Redesigning a nanobody against the tRNA-binding domain of methionine–tRNA ligase

The target was the tRNA-binding domain of Staphylococcus aureus methionine–tRNA ligase, the enzyme that attaches methionine to its tRNA. The site lay mostly across beta strands, where acidic and amide side chains mingled with a few hydrophobic ones.

Target sequence: DFDKVEIKAATIIDAEHVKKSDKLLKIQVDLDSEQRQIVSGIAKFYTPDDIIGKKVAVVTNLKPAKLMGQKSEGMILSAEKDGVLTLVSLPSAIPNGAVIK

Starting nanobody sequence: QVQLQESGGGLVQPGGSLRLSCAASGFTFSDYIMSWVRQAPGEGREWVSTIKHNGGKTYYADSVEGRFTIARDNVKNTLYLLMDSLKSDDTAVYYCARWPRFDSDDKKPYWGQGTQVTVSS

Predicted structure:
């Protein structure tokens, strides 16, 4: 089923904490053809200031979800081991919307 | 009706400086984060810089950090980009961008017409 997962490059253009949550960030990403709001559980590892401007890998074909009442239209990929988490990032030269295979 | 109008572009020599302006109307300017993006010929749009609502926080692409300064005047509804130490790689059309707010049904970003910056010796 990996061939059914759509992953695209996007730039984080805004981020903020979700009210009443110490784990969630609300994130706006630019996919070139569209913008999406994504809610991600990375607030214990990143502040909004840490991630604005980063080019990241986004799963774009998930069913929308709500987390703490906030709409989330995708998933930003991360890697985690031994209490260390990092976002899967891409070089700035890759255009937003580029397909990751 | 949202309107964004960029100005201040032109032809400069490498090492030169320019100040871009973007006049905004048709919306409450102070409610939105604003960005500059640019597009070189034959390339996709590249994010340059973002400034938060009150101007207290600014963010820059690595390629321009230390050379460009984003600023806003919420009284005059104007966004600025001060560009110093310009290089040929900075040649592009520069667009002022207003992004959708969080939790908005309107997912459409708004762009101005763009202003051409050409850095040539």

All structures and binding effects here were predicted by computation, and none was measured. Residues are numbered sequentially along each chain, without an antibody numbering scheme. Each mutant was built on the current lead, meaning the best design up to that point, and compared with it.

The first mutant combined F102L and K107R in CDR3. Phe102 lay against target residues Asp14 to Glu16, Lys26 to Gln28, and Gln37, while Lys107 formed a salt bridge with target Glu73 close to target Lys71. The predicted interface was better than the starting one, and this became the current lead. Leu102 kept all the ring's neighbours, and Arg107 hydrogen-bonded to the target's Gln28 and Gln35 backbone. Gaining those bonds while escaping a like charge may have helped, though this mutant alone could not separate the two replacements.

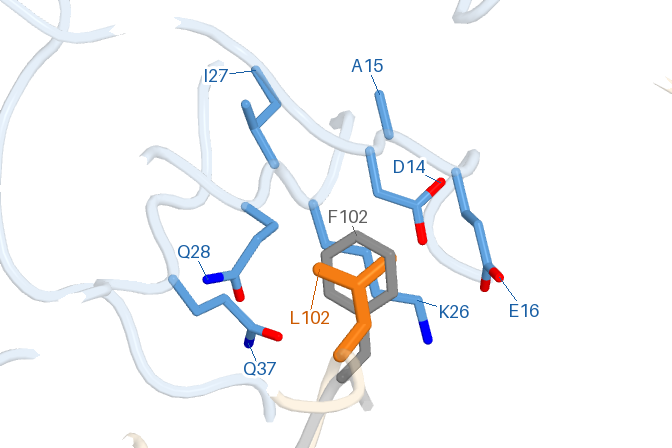
F102L among target Asp14, Glu16, Lys26 and Gln28, with the old side chain gray, the new one orange and target residues blue. Each close-up shows one of several predicted models, with close polar atoms joined by dashes; the description keeps to bonds found in a majority of the models.

Next came W99N with D103W, also in CDR3. Trp99 rested on target Ile13, Asp30 and Gln35, and Asp103 paired with target Lys26 and hydrogen-bonded to target Gln37. The modelled complex appeared far less stable than the current lead. The nanobody could not be placed reliably, so there were no new contacts to read. Losing a broad aromatic surface or crowding a polar spot could each have been responsible.

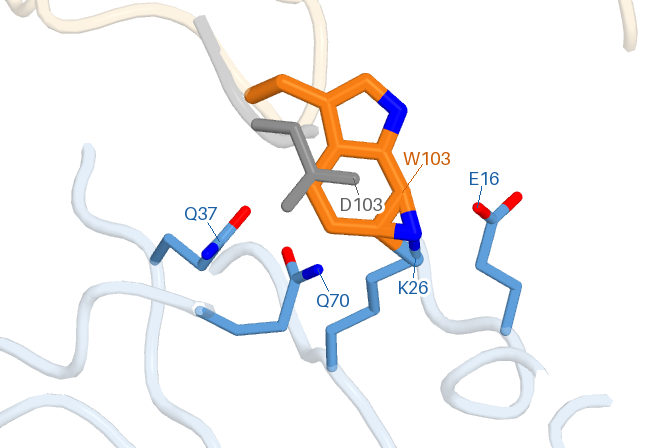
D103W beside target Glu16, Lys26, Gln37 and Gln70.

K52I was then paired with L102Q. Lys52, in CDR2, made a salt bridge to target Asp14 and a hydrogen bond to the target's Ala15 backbone, both also touched by the nanobody's Leu102. Binding was expected to be far weaker than the current lead's. No trustworthy arrangement of the complex emerged, but removing a charge partner for Asp14 and making a packed side chain polar were both plausible costs.

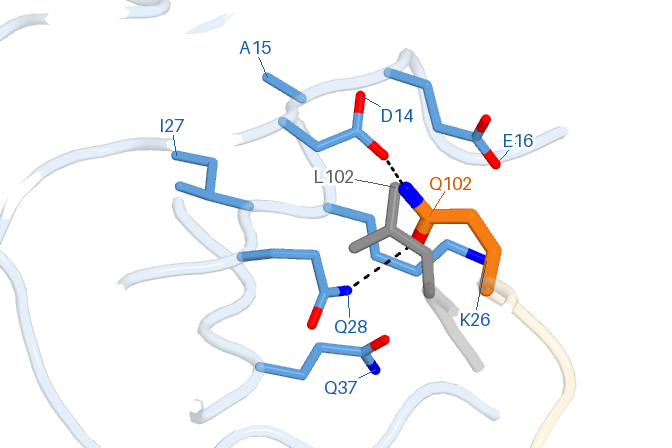
L102Q with target Asp14 to Glu16, Lys26 to Gln28, and Gln37.

Another mutant carried T50V and L102R. Thr50 in CDR2 only grazed target Ile13, whereas Leu102 filled the patch between the target's Asp14 and Gln28. The predicted strength of binding shrank sharply. Val50 stayed marginal, and Arg102 formed salt bridges with target Asp14 and Glu16 but no longer packed against target Ala15, Ile27 or Gln37. The nanobody's Lys52 and Arg107 also lost hydrogen bonds. The new charge pairs apparently could not make up for a poorer fit, although a cost from Val50 was not excluded.

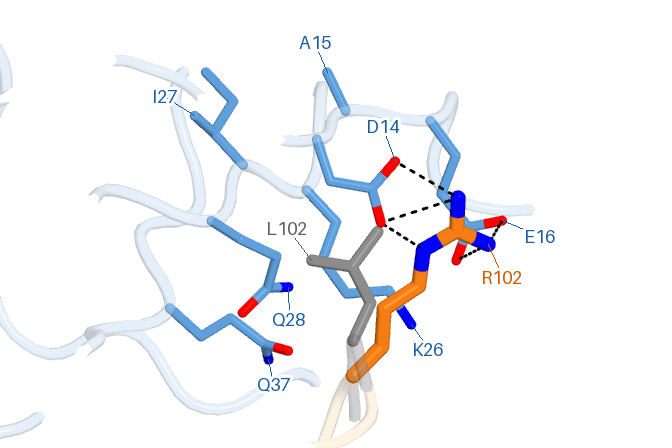
L102R near target Asp14, Glu16, Lys26 and Gln28.

L102Y, on its own, replaced the leucine on that same patch with a phenol ring. Computed affinity turned out about unchanged, and leucine stayed. Tyr102 kept most of the packing and hydrogen-bonded to the target's Asp14 side chain and the backbone of its Asp14, Ala15 and Lys26. Meanwhile the nanobody's Asp103 lost its salt bridge to Lys26, so gains and losses may have cancelled.

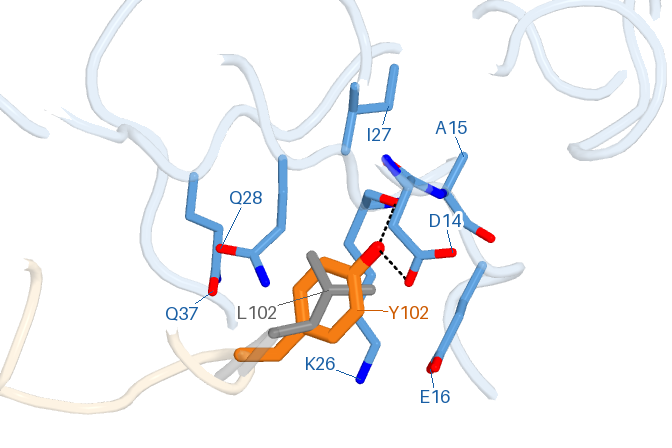
L102Y among target Asp14, Ala15, Lys26 and their neighbours.

Y59W and D103Y altered two loops at once. Tyr59 in CDR2 lay against target Asp49 and Ile52, hydrogen-bonding to the aspartate, and Asp103 engaged target Lys26 and Gln37. The interface was predicted to be far worse than that of the current lead. With no dependable placement of the nanobody, the cause remained uncertain, but both replacements added bulk where specific polar contacts had been.

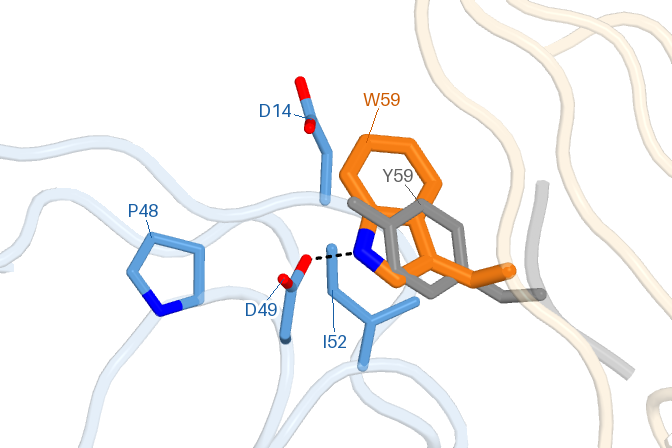
Y59W with target Asp14, Pro48, Asp49 and Ile52.

R107K restored the original lysine in place of the arginine that bonded to target Gln28 and the Gln35 backbone. Carrying it, the modelled complex appeared less stable than the current lead. Lys107 returned to its salt bridge with target Glu73, again near target Lys71. This single replacement isolated a contribution from arginine, probably because its guanidinium group found hydrogen bonds away from that positive charge.

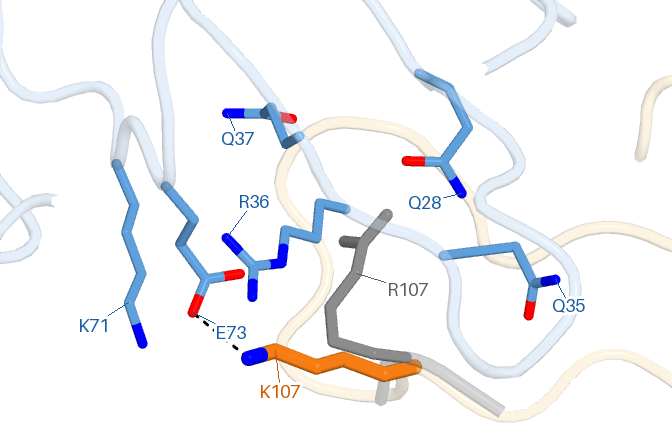
R107K with target Gln28, Gln35, Lys71 and Glu73.

P109A replaced a proline near the end of CDR3 that leaned on target Gln35. Binding was expected to be slightly stronger, and the mutant became the current lead. Ala109 touched the same glutamine, so the contacts did not explain the gain. Perhaps a less constrained backbone let the loop settle more comfortably.

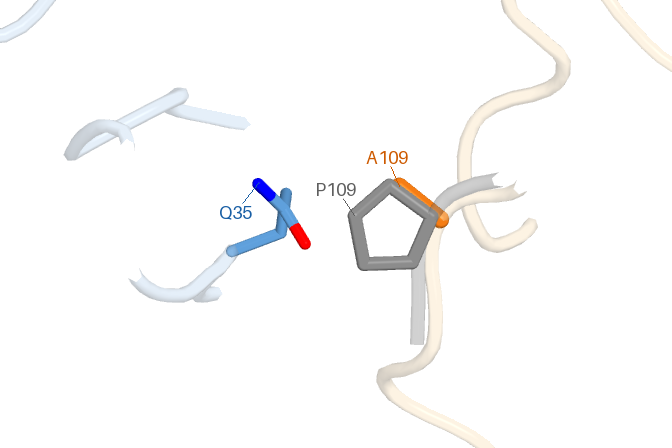
P109A beside target Gln35.

W99Q and L102F followed. Trp99 covered target Ile13, Asp30 and Gln35, and Leu102 occupied its patch beside target Ile27. The computed strength of binding fell steeply. Gln99 packed against Ile13 and bonded to its backbone but gave up Asp30 and Gln35, and the nanobody's Ile33 and Trp47 also lost packing. Since Phe102 kept all of leucine's neighbours, the missing tryptophan was the likelier cause, though it was not tested alone.

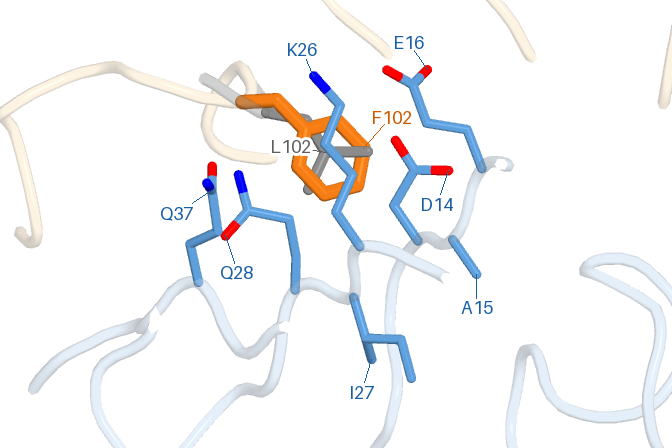
L102F among target Asp14, Glu16, Lys26, Ile27 and Gln28.

L102K and D103N changed adjacent residues, the leucine packed across the target's strands and the aspartate paired with its Lys26. Predicted affinity turned out far lower. Lys102 made salt bridges to target Asp14 and Glu16 but kept packing only against Glu16 and Gln28. Asn103 hydrogen-bonded to target Gln37 and Gln70 and let go of Lys26. As with arginine, a charge at position 102 seemed a poor exchange for close packing, although the asparagine may have shared the blame.

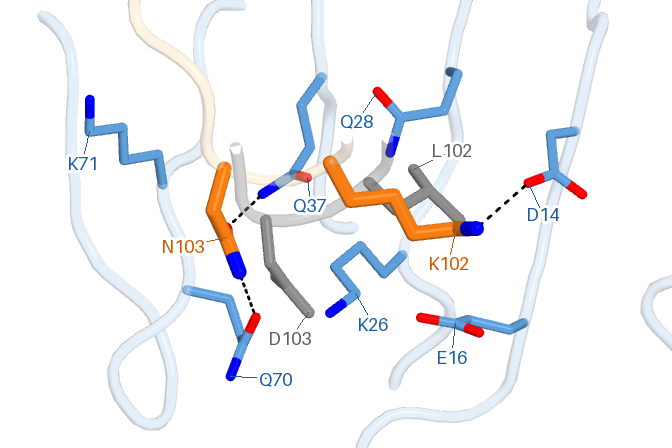
L102K and D103N with target Asp14, Glu16, Lys26, Gln37 and Gln70.

In CDR1, I33M was combined with S35F. Ile33 sat against target Ile13 and Asp14, and the nanobody's Ser35 just brushed Ile13. The modelled interface was far worse than that of the current lead. The nanobody shifted on the target, Met33 touched only Asp14, and Phe35 found no lasting partner. A large ring in a serine's place may have disturbed the seating of the whole binding face.

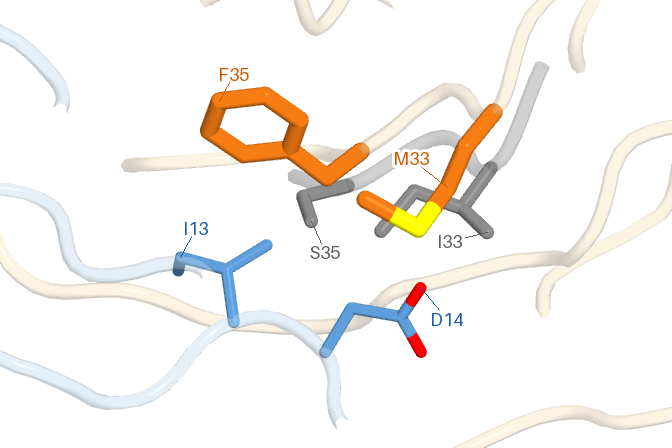
I33M and S35F near target Ile13 and Asp14.

I33L came with K57H, replacing the same isoleucine over target Ile13 and Asp14 and a CDR2 lysine that formed a salt bridge with target Asp49. The predicted complex appeared about as stable as the current lead, which was retained. Leu33 kept only Asp14, and His57 scarcely reached Asp49. Unless the replacements offset each other, neither that salt bridge nor the isoleucine's contact with Ile13 seemed to matter much.

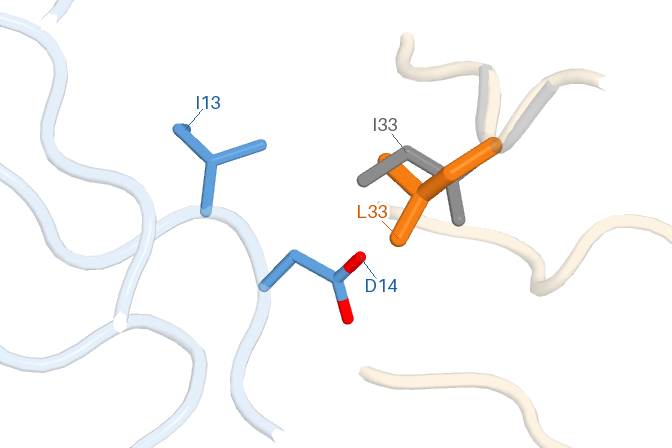
I33L beside target Ile13 and Asp14.

D103S and K108R were made together in CDR3. Asp103 held target Lys26 by a salt bridge and target Gln37 through its own backbone, while Lys108 made only glancing contact with target Gln35. Binding was expected to be slightly stronger, and both replacements passed into the current lead. Ser103 hydrogen-bonded to target Lys26 and Gln70 and kept the backbone bond, while Arg108 remained peripheral. A small polar group evidently could stand in for the charge, but the gain could not be assigned to either replacement.

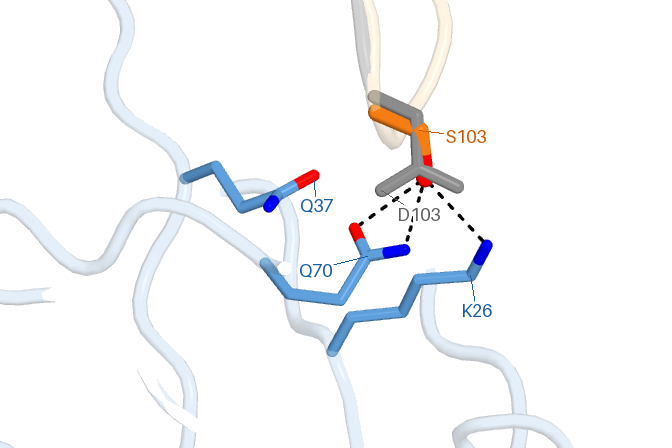
D103S with target Lys26, Gln37 and Gln70.

L102F with R108K brought back two starting residues, in place of the leucine packed between target Asp14 and Gln28 and the arginine skimming target Gln35. The predicted strength of binding shrank. Phe102 and Lys108 had the same partners as their predecessors, but Ser103 lost its bond to target Lys26, and the nanobody's Ile33 and Pro100 lost some packing. The larger ring may have nudged its neighbours, though an effect of Lys108 remained possible.

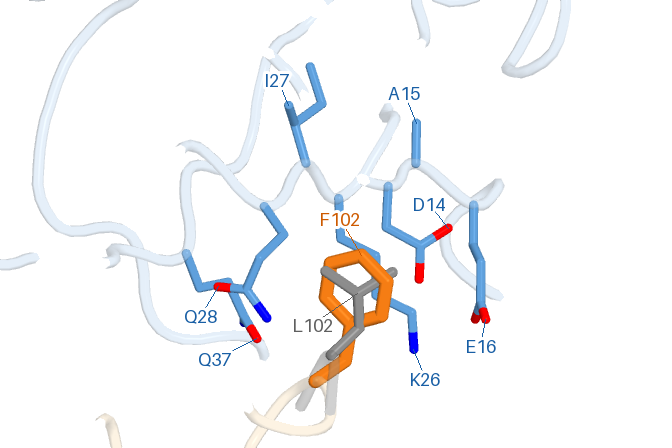
L102F with target Asp14 to Glu16, Lys26 to Gln28, and Gln37.

The best design overall therefore carried F102L, D103S, K107R, K108R and P109A. It was predicted to bind far better than the starting nanobody, with a confidently modelled interface.

Final nanobody sequence: QVQLQESGGGLVQPGGSLRLSCAASGFTFSDYIMSWVRQAPGEGREWVSTIKHNGGKTYYADSVEGRFTIARDNVKNTLYLLMDSLKSDDTAVYYCARWPRLSSDDRRAYWGQGTQVTVSS

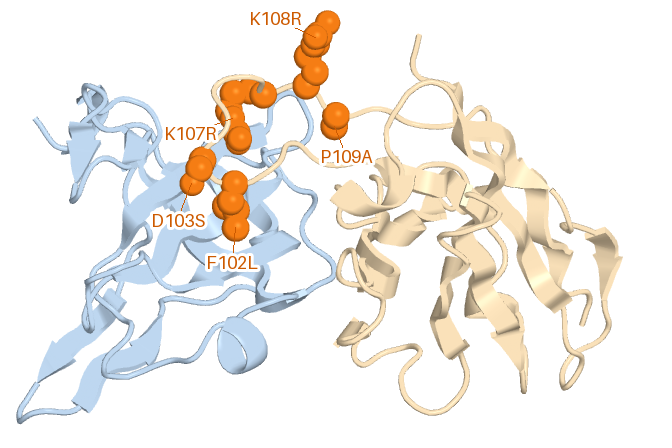
The final complex, with the target pale blue, the nanobody pale orange and side chains that differ from the start as orange spheres.

For this target, the predictions favored a CDR3 that packed closely across the strands, with tryptophan at 99 over target Ile13, Asp30 and Gln35, and leucine at 102, where tyrosine did about as well. Around that core they favored hydrogen bonding, from arginine at 107 to target Gln28 and from a small polar residue at 103 to target Lys26, Gln37 and Gln70, with alanine slightly preferred to proline at 109.

Outside CDR3, the favored design kept Lys52 on target Asp14, Tyr59 on target Asp49 and Ile52, and a branched hydrophobic residue at 33, though none was varied alone. Framework Arg45 and Trp47, which met target Asp32 and target Thr11 and Gly53 respectively, were never changed. The combinations the predictions disfavored most included a charged or amide side chain at 102, an amide at 99, or a bulky aromatic at 35 or 103. Even on this acidic surface, they preferred preserved packing to extra salt bridges.